Engineer: A lone tryptophan sits on a helix at this site, among acidic side chains. The target is a mosquito (Culicinae) SCP2 domain-containing protein: MALKSDLIWDKLNERLTQIDRSKRSFTVVLFVHLRQEGKVVRSVVLDFCDLKISEIESTATSTADYPAERIDASVTIDDNDFYLVATKETTFAALIEQGKVDITGNKQAFLTLDEKFRKK

The starting nanobody is: QVQLVESGGGLVQAGGSLRLSCAASGRTYSIRVAAWFRRAPGKEREFVAAIKILLGKTYYTDSVKGRFTISRDHAKNTVSLQMNSLRPEDTAVYYCAASRRLSLAEEVFTSWGQGTRVTVSA

Predicted complex (target, then binder):
């Protein structure tokens, strides 16, 4: 079936394009690996440095555009849980506490992202 | 496994418009790129347009640029082709295709619909 998170990317991309580059301090590059039925089926780069979203091949841990030194953190998360974070029904903080996500690198970046998803 | 079903074909006068639709079912989360190809009578199948599903980036063959628009609807699991300013050379069977890869190469499209006929009369 389709992923629930497929419904949120247009909105997230729109929000990213509205960020004021002159006032921002959040410039991290994050990899998001989305699971369905226990397998990573979608992988996305949230680039807050260049203010863009890119789809990459599933399970890629780096790309030519995003070598390892450019990547601040990555999360592997069930698709439904990511949808719930993006729609403000849960937080990365809660999912970390519940042991429902695998994070490498700077996990504080995802806690900061919780705050950004909740600002209007 | 993904099933694709096209609709919206028909007969139209030159200069007219048609909108094709492609409905996807099955493991639709595996689809990364959807595309339209066409086969005119006596010719080989050719690429028309593609869309990367996640962020909606589009690609067109030169002969349809500015006249055709590919779009997708995540909620309906559909991809559409709006065809404006139709010409007799647009007459073909139009096929919806899907790929699990981000490449646009024809050989990576592993799911195909049965096709819908578009006829553009002079």
């Amino acid at each position: 079936m389709a992923l629930k998170s497929d419904l949120i990317w247009d909105k997230l991309n729109e929000r990213l394009t509205q960020i004021d580059r002159s006032k921002r301090s959040f410039t991290v590059v994050l990899f998001v690996h989305l699971r369905q039925e226990g397998k990573v089926v979608r992988s996305v780069v949230l680039d807050f440095c260049d203010l863009k979203i890119s789809e990459i091949e599933s399970t890629a841990t780096s790309t030519a555009d995003y070598p390892a030194e450019r990547i601040d953190a990555s999360v592997t998360i069930d698709d439904n849980d990511f949808y719930l974070v993006a729609t403000k029904e849960t937080t990365f903080a809660a999912l970390i506490e519940q042991g429902k996500v695998d994070i490498t690198g700077n996990k504080q970046a995802f806690l900061t992202l919780d705050e950004k998803f909740r600002k209007k | 496994q993904v099933q694709l079903v096209e609709s919206g074909g028909g007969l139209v006068q030159a200069g007219g418009s048609l909108r094709l639709s492609c409905a996807a079912s099955g493991r639709t989360y595996s689809i990364r790129v959807a595309a339209w190809f066409r086969r005119a009578p006596g010719k080989e199948r050719e690429f028309v347009a593609a869309i990367k599903i996640l962020l909606g980036k589009t690609y067109y063959t030169d002969s349809v640029k500015g006249r055709f628009t590919i779009s997708r609807d995540h909620a309906k699991n559909t991809v559409s082709l709006q065809m404006n300013s139709l010409r007799p050379e647009d007459t073909a069977v139009y096929y919806c295709a899907a790929s699990r890869r981000l490449s646009l190469a024809e050989e990576v499209f592993t799911s195909w619909g049965q096709g819908t006929r578009v006829t553009v009369s002079a």

Analyst: All structures and binding changes here are computed predictions, not laboratory measurements. Numbering is sequential along each chain. The binder's CDR1 meets the target's N-terminus and the strand carrying V41 and R42, CDR2 covers that tryptophan, W9, and CDR3 lies along target residues E55 to E57.

Engineer: What does L54->K in CDR2 do?

Analyst: It is expected to make a far weaker binder. Leucine rests against target W9 and E55, whereas the lysine design has no reliable placement. A charge probably suits the tryptophan's face poorly, even with acids nearby.

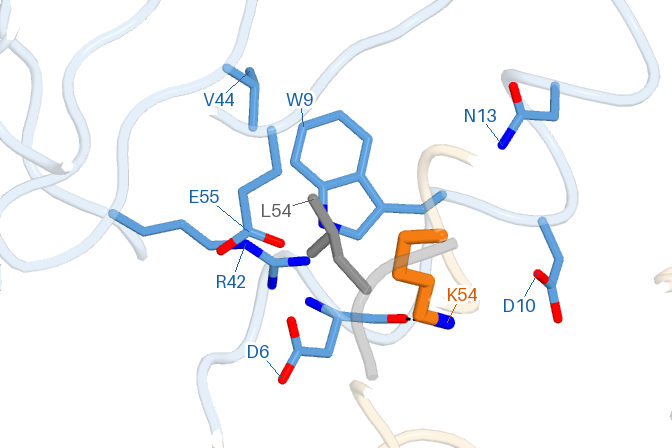
L54->K near target W9 and E55, with the old side chain gray, the new orange and target residues blue. These views use one predicted model apiece and draw its polar contacts as dashes; the discussion ignores those that don't recur across predictions.

Engineer: And I31->E in CDR1?

Analyst: Predicted binding is about the same. Either side chain only grazes target R42, so the opposite charges yield no salt bridge. The start remains the working design.

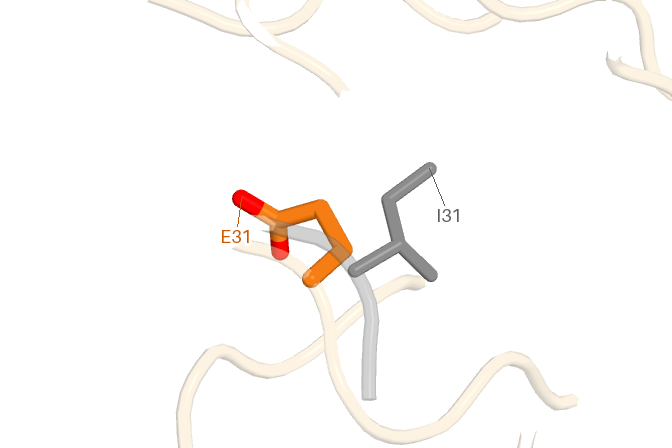
I31->E, with no target residue close enough to draw.

Engineer: What about T28->D/Y29->M/L55->I, across CDR1 and CDR2?

Analyst: The calculation strongly disfavors it. Binder T28 hydrogen-bonds to target A2's backbone, Y29 nestles among target M1, A2, L3, Q36 and V41, and binder L55 touches target W9 and I53. The mutant cannot be placed confidently, and no single mutation can be blamed.

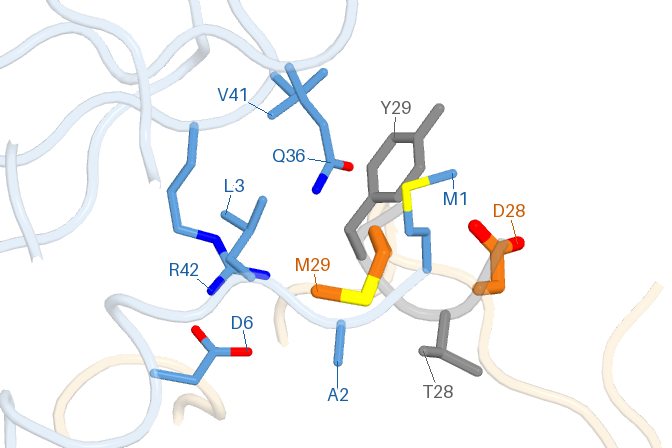
Y29->M/T28->D near target M1, A2, L3 and V41.

Engineer: How does Y29->V/I31->E/R32->Q fare?

Analyst: A much weaker binder is expected, with no dependable pose. It removes the tyrosine ring and binder R32's salt bridge to target E55. Since I31->E alone is neutral, the other two mutations are the likelier causes.

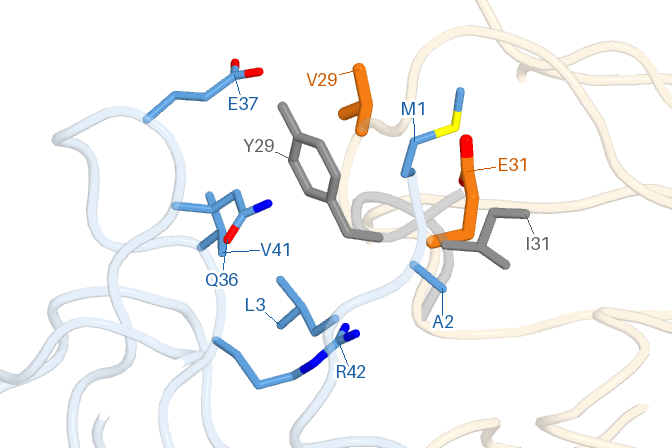
Y29->V/I31->E laid onto the earlier design's pose, near target L3, V41 and R42.

Engineer: And T28->S/Y29->F/I31->L?

Analyst: The prediction hardly moves, so it is not kept. Phenylalanine retains most of tyrosine's packing, serine bonds to the backbone of target M1 instead of A2, and leucine still skims target R42. This suggests the ring matters more than its hydroxyl.

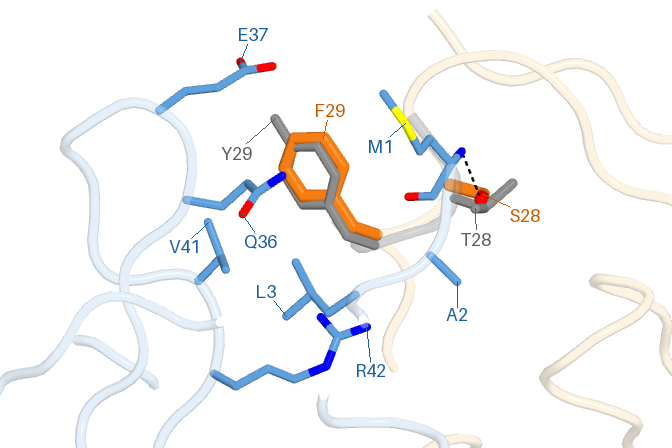
Y29->F/T28->S near target M1, A2, L3 and V41.

Engineer: What of T28->A/Y29->N/L102->N, reaching into CDR3?

Analyst: It is heavily disfavored by the calculation, and its placement is uncertain. Binder L102 lies along target E55, I56 and E57. Swapping both it and the tyrosine for small polar residues plausibly strips packing from two patches at once.

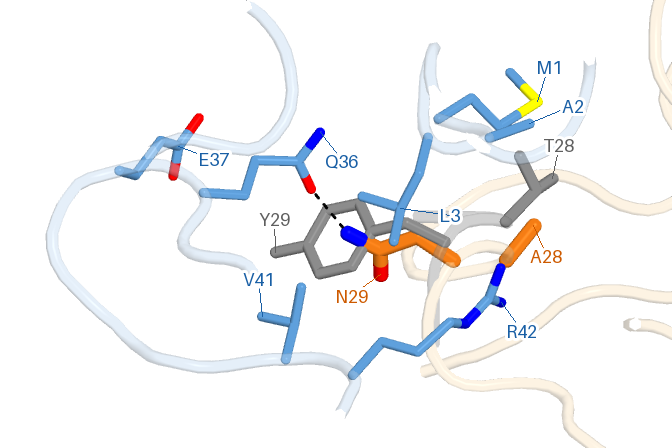
Y29->N/T28->A near target M1, A2, L3 and V41.

Engineer: And G26->A/I31->E in CDR1?

Analyst: The calculation is indifferent, and the working design stays. Alanine loses glycine's backbone hydrogen bond with target M1, while glutamate again only brushes target R42. That backbone bond appears dispensable here.

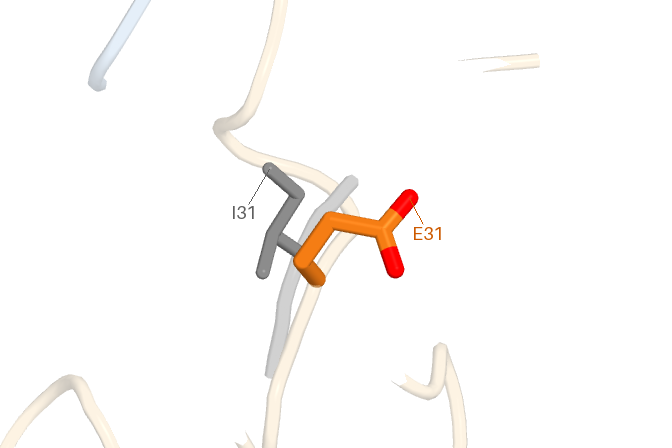
I31->E, with no target residue within drawing range.

Engineer: What does I53->W in the binder's CDR2 do?

Analyst: This is expected to be a stronger binder and becomes the working design. Isoleucine has no steady contact, while tryptophan lightly reaches target D6 and R42. Binder L54 and L55 gain packing against target D6 and S54, although binder R27 loses its salt bridge to target E37. The larger ring may fill out the interface's edge, but neutral designs show those same leucine gains, so the explanation is incomplete.

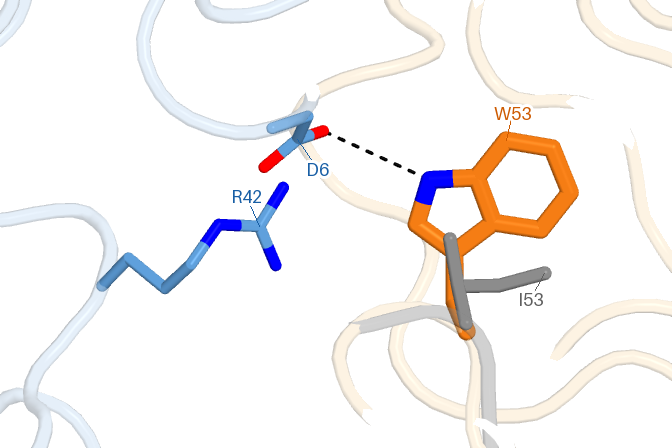
I53->W near target D6 and R42.

Engineer: And I31->T/R32->K/V108->A, in CDR1 and CDR3?

Analyst: The calculation favors it, and all three carry forward. Threonine's backbone hydrogen-bonds to target R42. Lysine keeps arginine's bond to target V41's backbone but leans on target E55 without a salt bridge. Binder Y29 gains a hydrogen bond to target E37, while position 108 makes no steady contact either way. CDR1 may be better seated, though this design isolates no mutation.

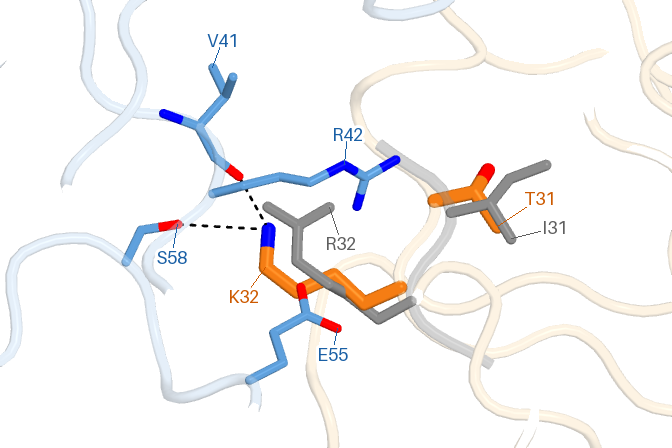
R32->K/I31->T near target V41, R42 and E55.

Engineer: What about S30->T/R100->E, in the same loops?

Analyst: A stronger binder is expected, and this becomes the working design. Neither position holds a target contact before or after, so contacts do not explain the gain.

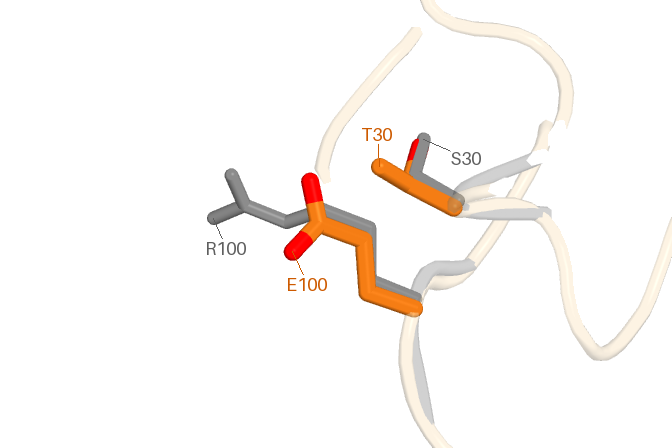
R100->E/S30->T, with no target residue near enough to show.

Engineer: How does T28->W/K32->W in CDR1 fare?

Analyst: It is strongly disfavored by the calculation. Binder position 28 trades hydrogen bonds to the backbone of target M1 and A2 for glancing contact. Binder W32 lies against target R42, E55 and I56 but lacks lysine's bond to target V41. Bulk seems a poor substitute for these bonds.

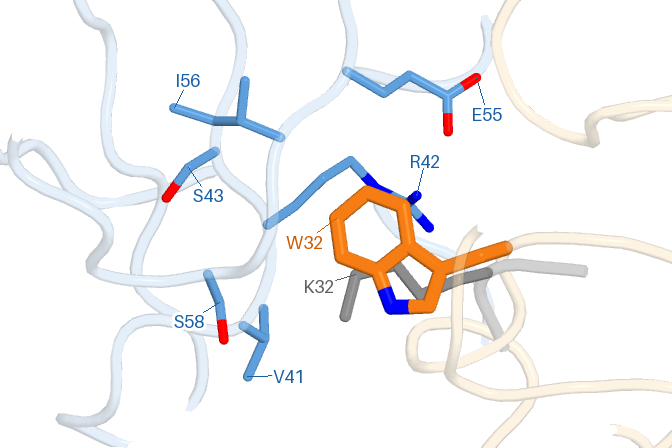
K32->W near target V41, R42, E55 and I56.

Engineer: And R27->N/L54->V?

Analyst: That is expected to be a weaker binder. Asparagine gives up the salt bridge to target E37, which the working design has regained. Valine still touches target W9, R42 and E55 but loses leucine's contact with D6. Either the lost charge or the shorter reach could be responsible.

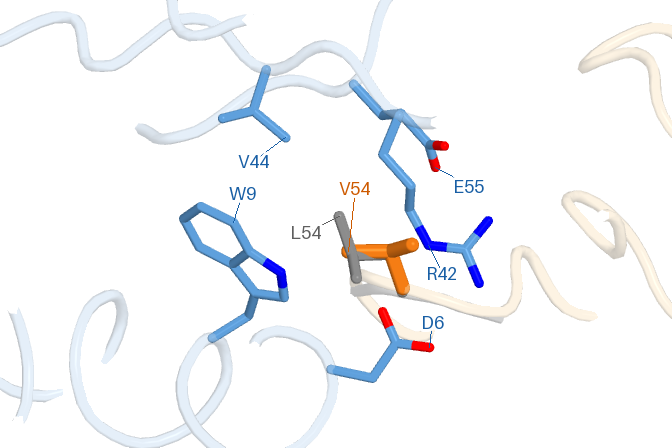
L54->V near target D6, W9, R42 and E55.

Engineer: What happens with T31->I/K32->R/W53->I?

Analyst: The calculation disfavors it by a wide margin. Restoring these starting residues removes hydrogen bonds to target R42, V41 and D6, the last now made by the tryptophan. Binder G26 and T28 also lose bonds to the target's N-terminus. Arginine's new salt bridges to target E55 and E57 apparently cannot compensate.

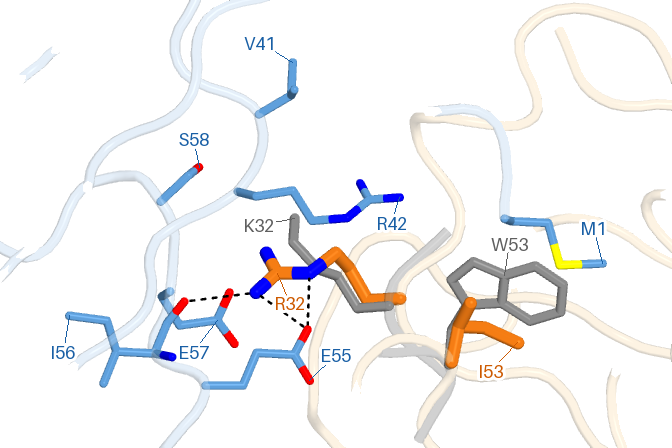
K32->R/W53->I near target M1, R42, E55 and E57.

Engineer: And just K32->R/W53->I?

Analyst: A weaker binder is expected, though the drop is smaller. Arginine forms both salt bridges again, the bonds to target V41 and D6 go, and binder L54 loses some packing. The N-terminal bonds survive, however. Only binder T31 separates this design from the previous one, suggesting that it helps seat CDR1.

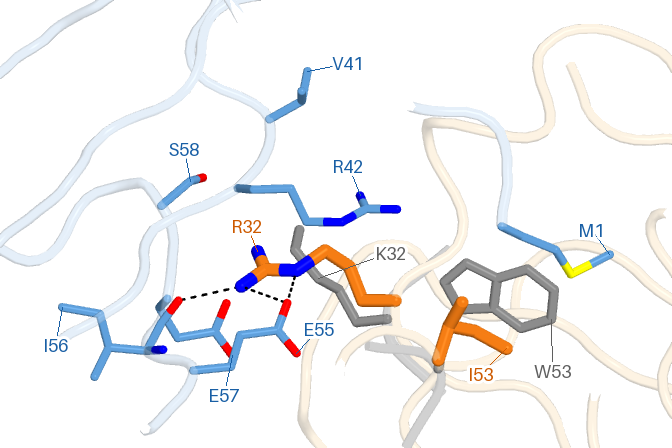
K32->R/W53->I near target V41, R42, E55 and E57.

Engineer: What about Y29->F/K32->R/W53->I?

Analyst: It too is disfavored by the calculation relative to the working design. Phenylalanine keeps most of the packing but cannot hydrogen-bond to target E37, and the bonds to target V41 and D6 are again missing. The outcome resembles that of K32->R/W53->I, so the hydroxyl again looks secondary.

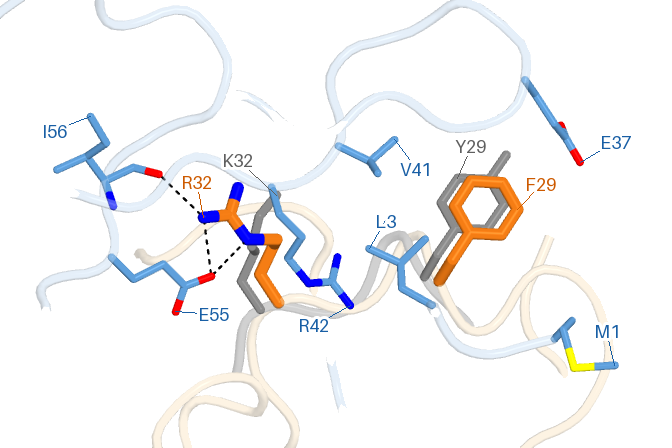
Y29->F/K32->R near target L3, E37, V41 and E55.

Engineer: And K57->T in the binder's CDR2?

Analyst: Predicted binding is essentially unchanged, and the mutation is dropped. Neither residue steadily engages the target.

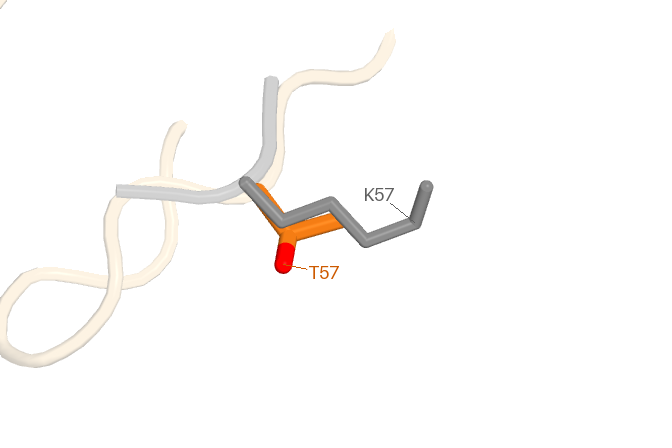
K57->T, with no target residue close enough to draw.

Engineer: What does L102->K/S103->A in CDR3 do?

Analyst: It is expected to give a far weaker binder. Lysine bonds to target E55's backbone but loses leucine's packing against target I56 and E57 and the backbone bond to E57. Alanine gives up only a faint touch there. Despite its acids, this stretch appears to prefer a nonpolar partner, though the mutations are not separated.

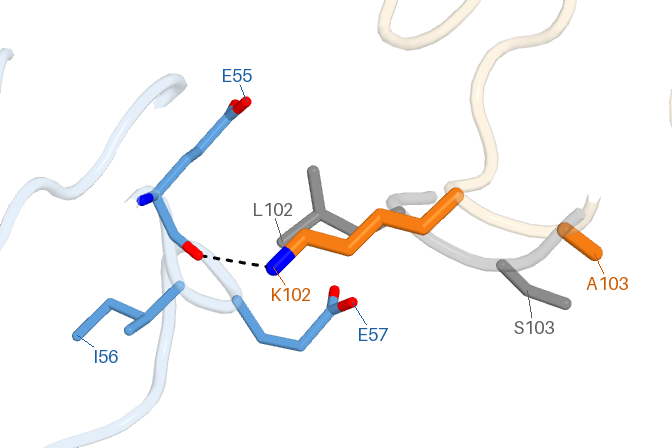
L102->K/S103->A near target E55, I56 and E57.

Engineer: And A34->L in CDR1?

Analyst: It comes out level in the calculation and is not kept. Leucine reaches target M1, where alanine has no steady contact, and the backbone bond to target R42 shifts from binder T31 to Y29. An added contact need not improve a design.

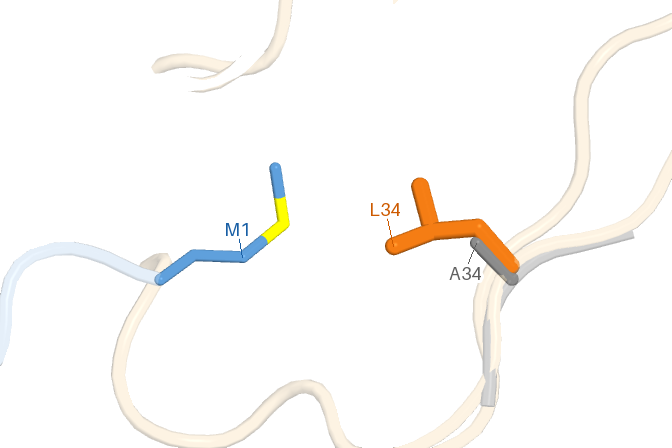
A34->L near target M1.

Engineer: Which design is best overall?

Analyst: The one carrying S30->T/I31->T/R32->K/I53->W/R100->E/V108->A. It is expected to be a far stronger binder than the start, with moderate confidence in its modelled interface: QVQLVESGGGLVQAGGSLRLSCAASGRTYTTKVAAWFRRAPGKEREFVAAIKWLLGKTYYTDSVKGRFTISRDHAKNTVSLQMNSLRPEDTAVYYCAASERLSLAEEAFTSWGQGTRVTVSA

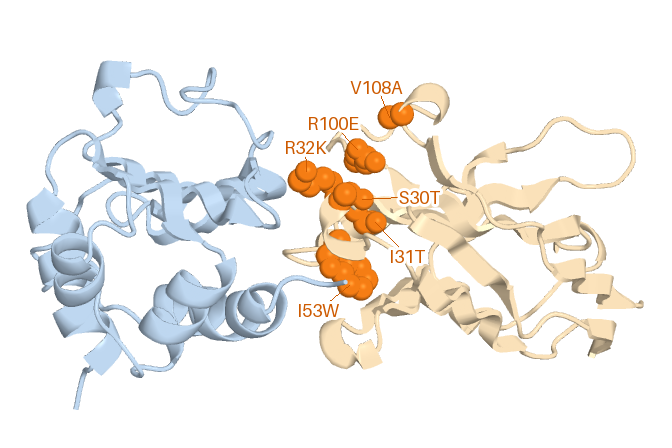
The final complex, with the target pale blue, the binder pale orange and side chains that differ from the start as orange spheres.

Engineer: What does this target want from a binder?

Analyst: The predictions favor an aromatic ring at binder position 29, between the target's N-terminus and V41, with leucine at 54 against target W9 and at 102 along target E55 to E57. Around these, they favor tryptophan at binder 53 beside target D6, threonine at 31 and a small hydroxyl side chain at 28. The best design also bonds binder K32 to target V41 and pairs binder R27 and framework R72 with target E37 and D10.

Much of this rests on combined mutations, but the predictions disfavor designs that lose the ring at binder 29, put bulky rings at 28 and 32, or replace leucine 54 or 102 with lysine. Although the site is acidic, they favor preserving packing and backbone hydrogen bonds over trading them for positive charge or extra salt bridges.